The target was a spore coat protein from an unclassified Tissierella.

Target sequence: MSDRKTLAPHETIQLRELMSNSILGYKNINASLPMVENPELKSFLTNALNSKKASIEEMHNFVNNIDME

Starting antibody Fv, with heavy (HC) and light (LC) chains each numbered sequentially: VH: QVHLVQSGSELKKPGASVKVSCKASGYIFEDYKIKWVRQAPGQGLEWMGWIFPVLETPAYAQGFTGRFVFSLDTSVDTAFLEISSLKTEDTGIYYCATEIESYDPSGSGSLFTEIVWGRGTLVTVSS VL: QSVLTQPPSASGTPGQSVNISCSGSSSNIGSNVVYWYQQLPGTAPKLLIYRNKYRASGVPDRFSGSKSDTSASLAISGLRSEDEADYYCATQDSSTKEDLFGGGTKLTVL

A model of the two together, with the target as the first chain:
Amino acid sequence: MSDRKTLAPHETIQLRELMSNSILGYKNINASLPMVENPELKSFLTNALNSKKASIEEMHNFVNNIDME
Amino acid sequence: QVHLVQSGSELKKPGASVKVSCKASGYIFEDYKIKWVRQAPGQGLEWMGWIFPVLETPAYAQGFTGRFVFSLDTSVDTAFLEISSLKTEDTGIYYCATEIESYDPSGSGSLFTEIVWGRGTLVTVSS
Amino acid sequence: QSVLTQPPSASGTPGQSVNISCSGSSSNIGSNVVYWYQQLPGTAPKLLIYRNKYRASGVPDRFSGSKSDTSASLAISGLRSEDEADYYCATQDSSTKEDLFGGGTKLTVL
Repeated sequence: MSDRKTLAPHETIQLRELMSNSILGYKNINASLPMVENPELKSFLTNALNSKKASIEEMHNFVNNIDME
Repeated sequence: QVHLVQSGSELKKPGASVKVSCKASGYIFEDYKIKWVRQAPGQGLEWMGWIFPVLETPAYAQGFTGRFVFSLDTSVDTAFLEISSLKTEDTGIYYCATEIESYDPSGSGSLFTEIVWGRGTLVTVSS
Repeated sequence: QSVLTQPPSASGTPGQSVNISCSGSSSNIGSNVVYWYQQLPGTAPKLLIYRNKYRASGVPDRFSGSKSDTSASLAISGLRSEDEADYYCATQDSSTKEDLFGGGTKLTVL
């Protein structure tokens, strides 16, 4: 674990990839929801959507506010 | 190239409404927040809040939680600011802006920040 | 009602240096990166400095940014008449999660 105040080069790439994958996952779940008929599955996917939304917002804020090498 | 193109100036009376547009091009619109900024005549810059297009989630700064609404039309990569029940103190220039992340062109792997501003939309409210 | 405090004005003569300060608190400048914007008369703001110290693309190296504790500073050396503009610091407040601008500094080049 680095305790530096800055991101290393590989960390910036990894974070960008995580953000892109998270946004893609959010879009896929959101596009699937109207087609889901099972109410328990719909509730599960809605909760997953909300968790991803919060995670994406936190990552976006982190990238915008972190110092870099 | 990243561009934010804003709608033209507006002259309104108190009590009316206005809708300012901000059309984006040159990047993935859904992936980056659109921020709104107000500048009253002769005054400084004031953050109004933002909307995150992929999530369609607006957030409003203190003082902008009432008559101000951020919205989107993602089919044409456009953000909107609507101001209802206009007051004379709403007179000012309204900017949209977006913060884009990219790799350092030198190949170092570091993030490179670019912030793009629209030219602003003058809204004048007078009786 | 700016939480970030800047001097309202600054001045210098061509060739000189000037510093523009931005004072905040532990919850904003102390915890988050600082950005600096230049606004030329009659134009939209443009980014000068991002993440405390990095120059935006096309910004000359006579512009530099720094941050210490709860304060930030924009330094402009080799002043030129085209530097006459308004300058704003910006950051985020960690406790409210709101974006903040400084009150702005009008730079006059005499």

Every structure and binding outcome described here was predicted by computer, and none was measured.

The first mutant combined HC F52→I with LC R51→L and was predicted to be damaging. HC F52 had rested against target I56 and H60, while LC R51 had hydrogen-bonded to the backbone of target V63 and I66. Leucine's side chain cannot make such bonds, but with no reliable model of the complex, neither change could be singled out.

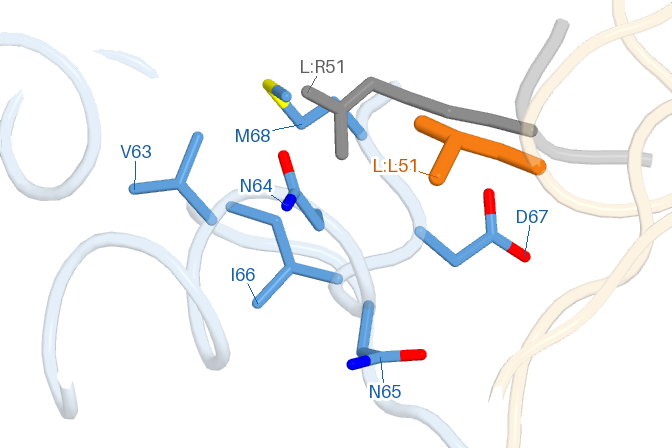
LC R51→L beside target V63 to M68, with the old side chain in gray, the new one in orange and target residues in blue. Throughout, dashed lines are the polar contacts of just the one model drawn; only those that persist from model to model count as bonds in the text.

HC E30→L, Y103→G and L111→V, together with LC Y54→F, were predicted to be tolerated, and the starting design remained the reference. The old residues had supplied a salt bridge to target K27, contacts with T12 and, faintly, I13, and a hydrogen bond to the M68 backbone. The mutant's placement was uncertain, leaving its tolerance unexplained.

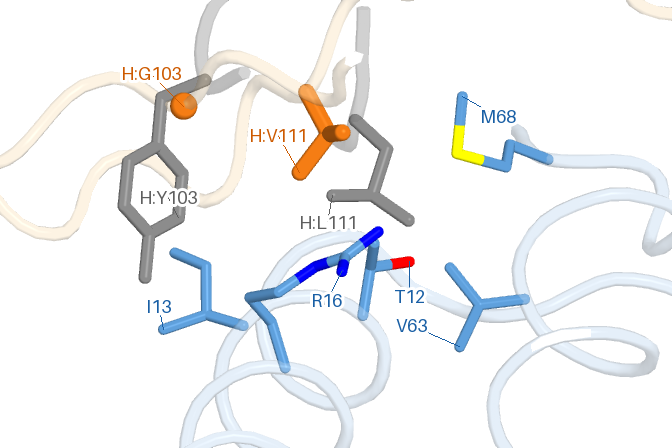
HC L111→V and Y103→G near target T12, I13 and R16.

With HC V54→Y, HC S102→W and LC Q92→L, the modelled interaction got weaker. HC V54 had sat against target I23 and K27, HC S102 had no steady partner, and LC Q92 had hydrogen-bonded to target N61 and N65. Crowding or lost hydrogen bonds could have been responsible, though no dependable structure emerged.

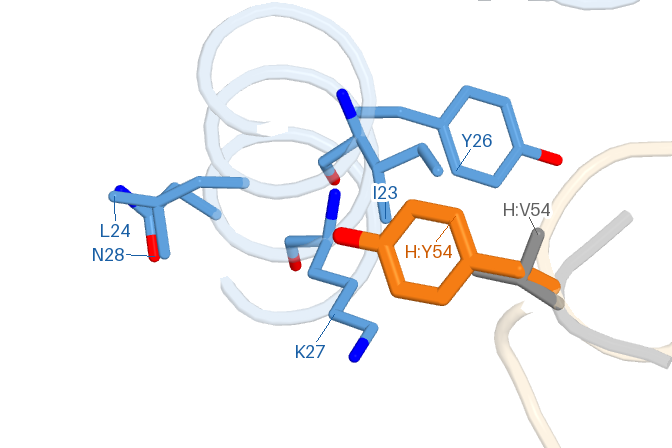
HC V54→Y laid onto the earlier design's pose, near target I23, Y26 and K27.

On its own, LC R51→D was predicted to be damaging. The complex could not be placed reliably, but aspartate cannot donate hydrogen bonds to backbone carbonyls as arginine can. That suggested this CDR-L2 position benefited from a long donor reaching target V63 and I66.

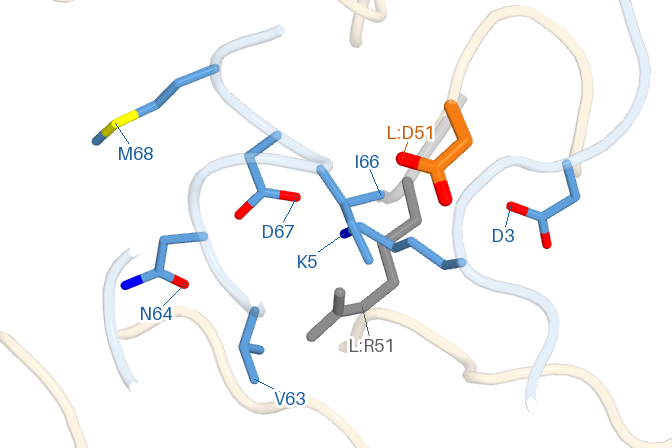
LC R51→D with target V63, I66, D67 and M68.

LC V33→Y made the modelled interaction stronger, and this mutant became the reference. In CDR-L1, valine had touched target N65 and D67. Tyrosine also reached N64, I66 and E69, and its backbone hydrogen-bonded to that of N65. Nearby, LC S31 gained a backbone bond and LC K67 a salt bridge, both with target D67. This broader hold on the target's tail apparently outweighed the loss of LC R51's contacts.

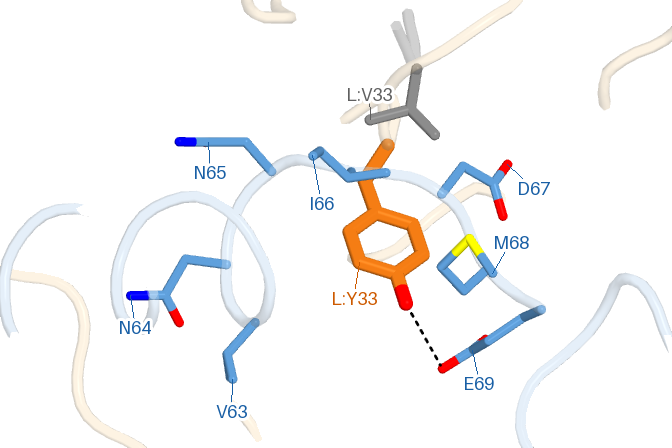
LC V33→Y alongside target V63 to E69.

Pairing HC K33→P with the reversal LC Y33→V was predicted to be damaging. The lysine had leaned on target H60, and the tyrosine had covered much of the tail. Losing that coverage was a plausible cost, but there was no trustworthy structure to confirm it.

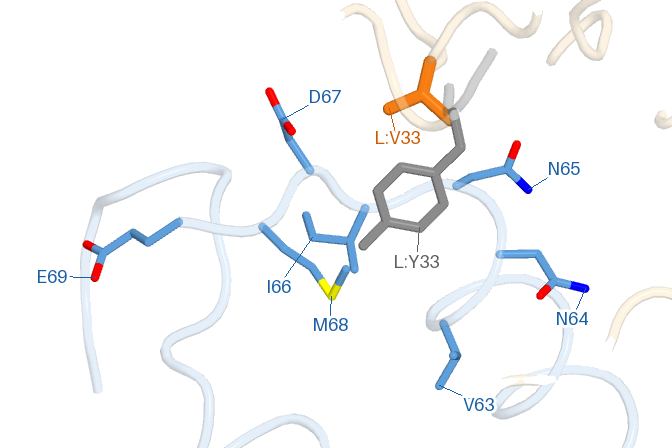
LC Y33→V alongside target V63 to E69.

HC Y103→D was predicted to be tolerated, and the reference stayed put. This CDR-H3 tyrosine had lain against target I13, whereas aspartate found no steady partner. The ring's hydrophobic contact therefore seemed to contribute little.

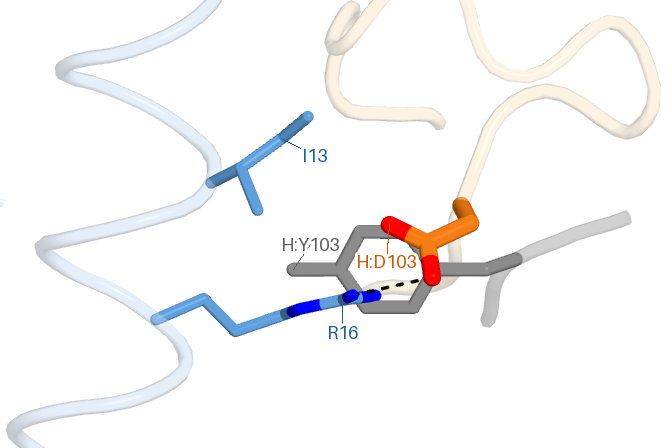
HC Y103→D near target I13 and R16.

The next mutant carried HC E99→Q and Y103→D with LC Y33→V and Y54→R. It was predicted to be advantageous, and all four changes were kept. HC Q99 settled against target N64, and this time HC D103 formed a salt bridge with target R16. LC R54 hydrogen-bonded to the backbone of target M68 and E69, where tyrosine had only grazed E69.

LC V33 retained the backbone bond to target N65, and LC R51 recovered its hydrogen bonds, although LC S31 and K67 lost their links to target D67. Two arginines holding the tail may have made the large ring at LC 33 unnecessary.

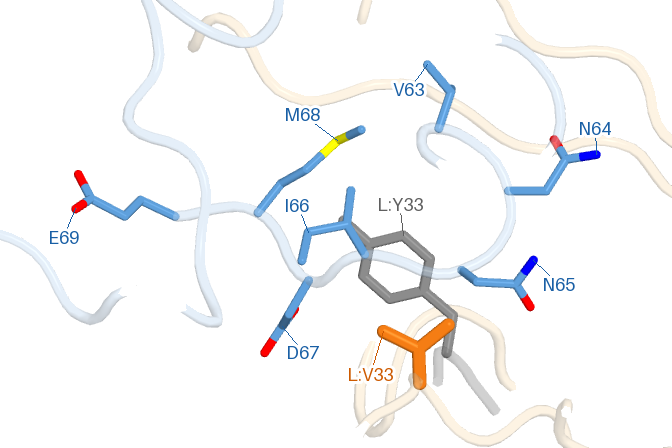
LC Y33→V with target N65, I66, D67 and their neighbours.

The modelled interaction got stronger with HC K33→P, HC E101→Y and LC K97→R, giving a new reference. At HC 101, glutamate had only brushed target V63 and N64, while tyrosine packed against the first and hydrogen-bonded to the second. HC P33 kept the contact with target H60, and LC R97 lightly touched target E58 and N61. The tyrosine was the likeliest contributor, though it was not tested alone. HC P33 and LC V33, unfavourable together earlier, now coexisted, suggesting that their surroundings mattered.

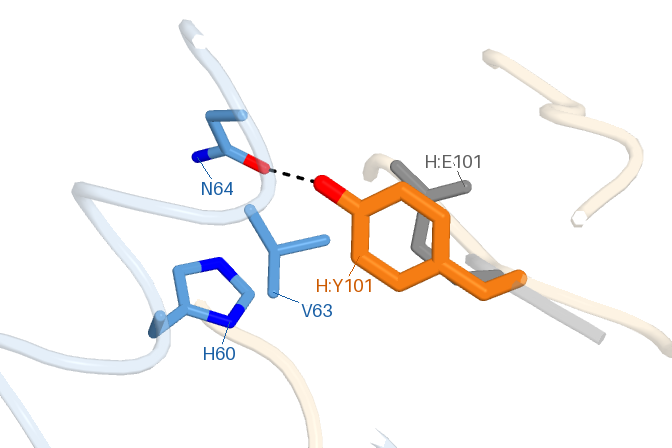
HC E101→Y near target H60, V63 and N64.

HC P33→N, W50→T and L55→Q, plus LC R54→I, were predicted to be severely damaging. In CDR-H2, HC L55 had nestled among target Y26, K53, I56 and E57, with HC W50 also against E57. HC P33 had met target H60. The mutant gave no reliable structure, but it probably suffered from making these packing residues more polar while removing an arginine that held the tail.

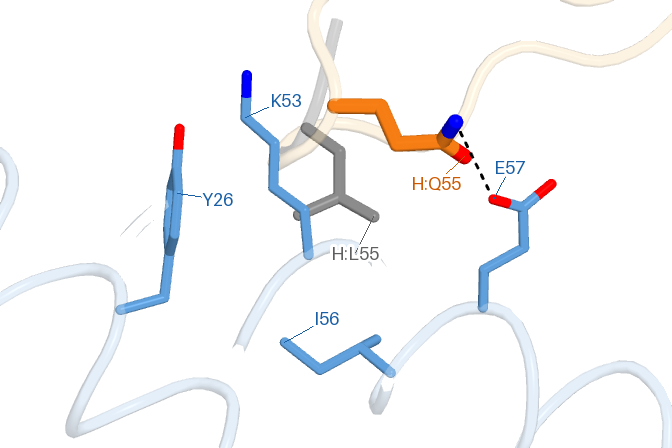
HC L55→Q among target Y26, K53, I56 and E57.

After HC G109→V and LC R97→Y, the modelled interaction got weaker. Glycine had skimmed target P9, T12 and I13, whereas valine met M68. The new tyrosine rested on target N61, which arginine had only brushed. Meanwhile, LC R51 lost its contact with target M68 and LC Q92 its hydrogen bond to target N61. Despite some gains elsewhere, the newcomers may have displaced useful contacts.

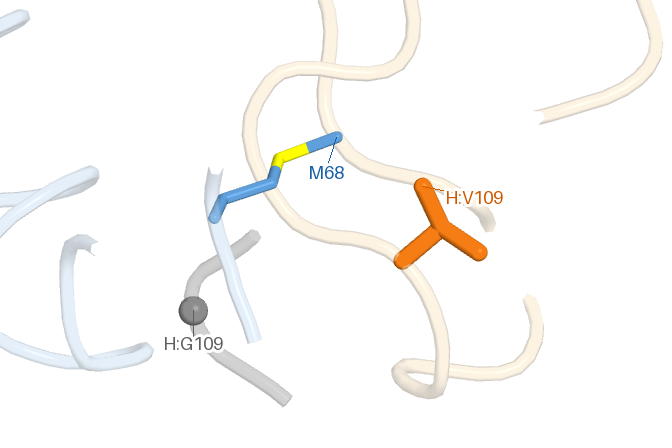
HC G109→V near target M68, with the old binder laid onto the new pose.

The single change LC Q92→Y was predicted to be tolerated and was not kept. In CDR-L3, glutamine had hydrogen-bonded to target N61 and N65. Tyrosine packed against both but bonded only to N61, apparently an even trade.

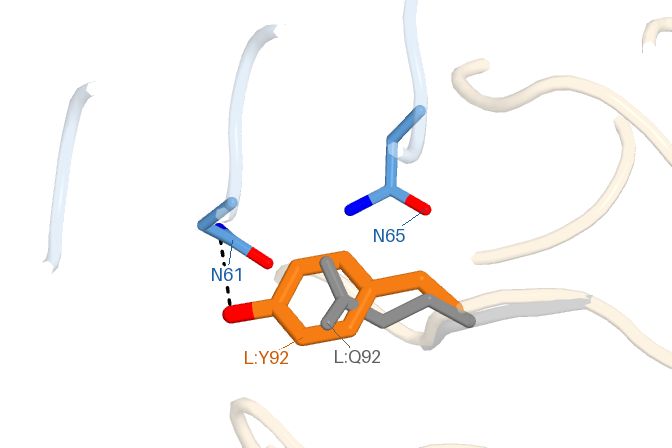
LC Q92→Y beside target N61 and N65.

Combining HC P33→F, HC L55→H and LC S31→L made the modelled interaction much weaker. LC S31 had made only glancing contact with target N65. Phenylalanine may have crowded target H60, and polar histidine may have fitted poorly into leucine's niche by target Y26 and I56. Without a dependable structure, both remained guesses.

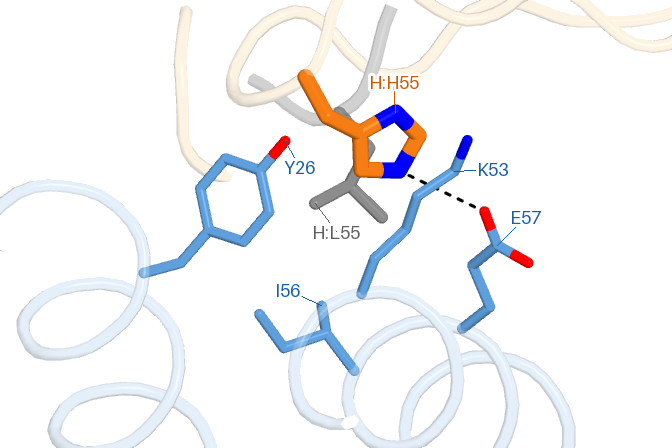
HC L55→H among target Y26, K53, I56 and E57.

A mutant with HC P33→A and LC N32→W, Y35→F and R54→S was predicted to be highly damaging. Alanine still touched target H60, and tryptophan extended the contact with target N65 to F62 and I66. However, LC F35 lacked the hydroxyl that had bonded to the target's N64 backbone, LC S54 no longer held the tail, and LC R51 lost its backbone bonds too. Extra packing seemed a poor substitute for this network.

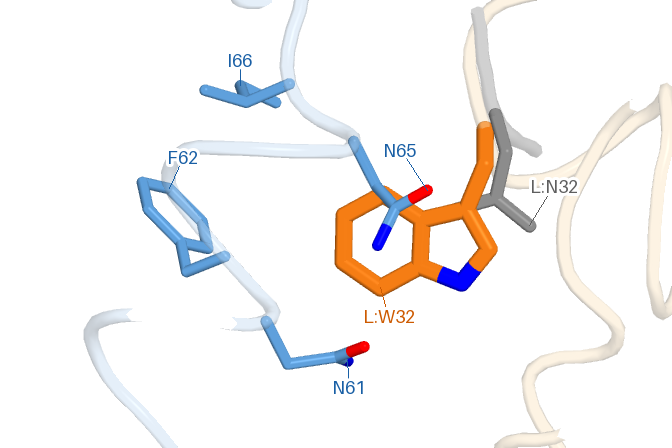
LC N32→W with target N61, F62, N65 and I66.

Together, HC P58→T and LC Q92→Y were predicted to be advantageous, and both entered the reference. LC Y92 lay against target N61 and N65 without glutamine's hydrogen bonds. HC 58 made no steady contact before or after, but its neighbour HC T57 gained packing and a hydrogen bond with target E57. HC Y101 added a bond to the target's N64 backbone, while HC E30 lost its salt bridge to target K27. Since LC Q92→Y alone had been neutral, replacing the proline probably helped, perhaps by letting CDR-H2 adjust, though the benefit may have required both changes.

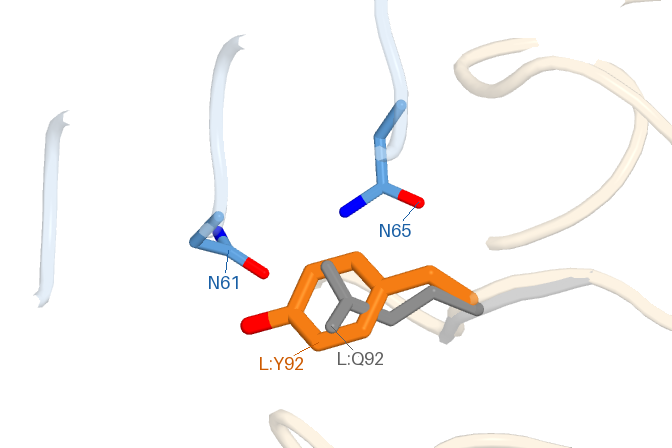
LC Q92→Y with target N61 and N65.

The modelled interaction became far weaker with HC D103→R and LC S31→L, R51→G and R97→K. The charge reversal at HC 103 removed the salt bridge to target R16, and LC G51 had no side chain to bond with the target backbone. LC R97 had by now formed a salt bridge with target E58, which the shorter lysine did not keep. LC 31 still only grazed target N65. Any of the three losses could have mattered.

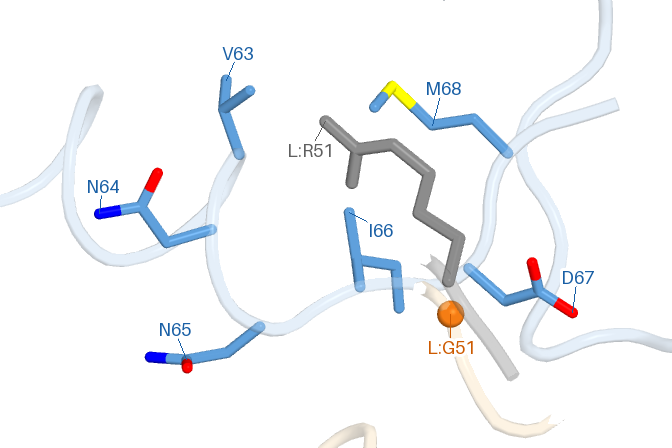
LC R51→G alongside target V63 to M68.

HC Q99→E, Y101→E and G109→L, with LC R97→K, were predicted to be very damaging. HC E101 gave up tyrosine's packing on target V63 and its bonds to N64, and the salt bridge to target E58 disappeared again. HC 99 remained marginal, and new contacts from HC L109 to target P9 and I13 evidently did not compensate.

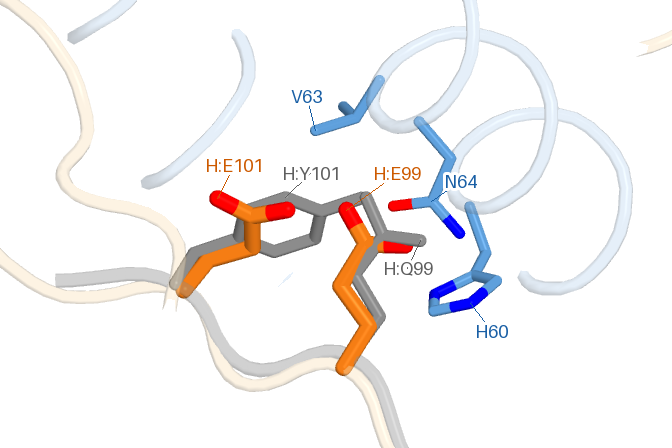
HC Y101→E and Q99→E near target H60, V63 and N64.

With HC Y101→L, LC V33→F and LC R97→N, the modelled interaction got weaker. Leucine preserved the packing on target V63 but not the bonds to N64, although HC Q99 picked one up. Phenylalanine covered more of the tail, while asparagine lost the salt bridge to target E58, and HC W50 and T57 stopped packing against target E57. Once more, added surface did not appear to repay the losses.

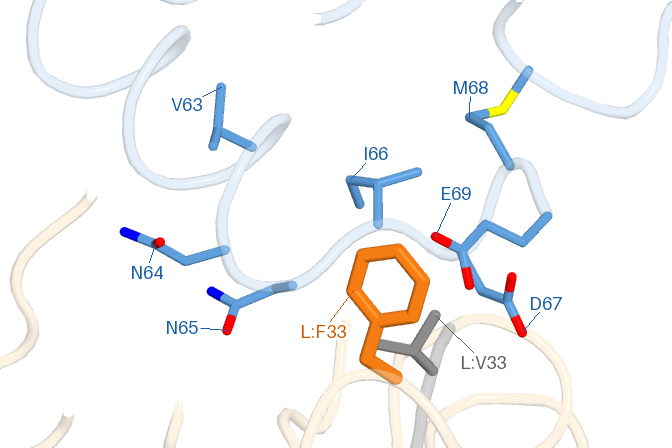
LC V33→F alongside target V63 to E69.

The best design overall was the reference established by HC P58→T and LC Q92→Y. It also carried HC K33→P, E99→Q, E101→Y and Y103→D, and LC Y54→R and K97→R. Its interface was predicted with confidence, and its modelled interaction was far stronger than the starting design's.

Final sequence: VH: QVHLVQSGSELKKPGASVKVSCKASGYIFEDYPIKWVRQAPGQGLEWMGWIFPVLETTAYAQGFTGRFVFSLDTSVDTAFLEISSLKTEDTGIYYCATQIYSDDPSGSGSLFTEIVWGRGTLVTVSS VL: QSVLTQPPSASGTPGQSVNISCSGSSSNIGSNVVYWYQQLPGTAPKLLIYRNKRRASGVPDRFSGSKSDTSASLAISGLRSEDEADYYCATYDSSTREDLFGGGTKLTVL

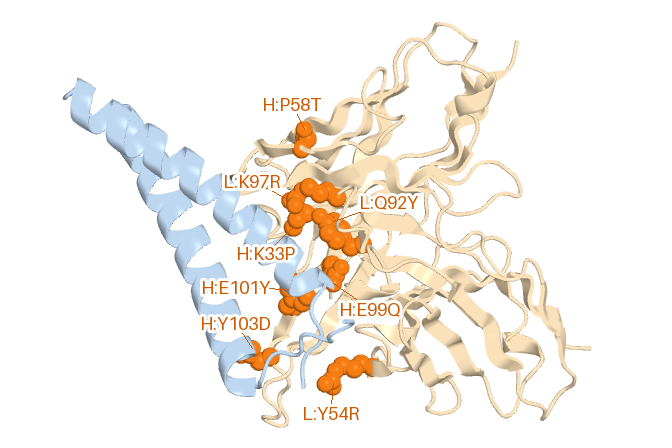
The final complex, with the target in pale blue, the binder in pale orange and side chains that differ from the start as orange spheres.

Against this target, the predictions favoured hydrogen bonds to the backbone from V63 to E69, supplied by arginines at LC 51 and 54, tyrosines at LC 35 and HC 101, and the main chain of LC 33, where valine sufficed in the final setting. They also favoured hydrophobic packing from HC W50, F52, V54 and L55 across target Y26, K27, K53, I56, E57 and H60, with threonine at HC 58 and LC Y92 against target N61 and N65. Complementary charges completed the interface: HC D31 with target K27, HC D103 with target R16, and LC R97 with target E58.

The predictions disfavoured replacing LC R51, putting polar residues into the CDR-H2 patch, and trading hydrogen bonds or salt bridges for bulk. Of these warnings, only the first rested on a change tested alone, and the others were inferred from combinations.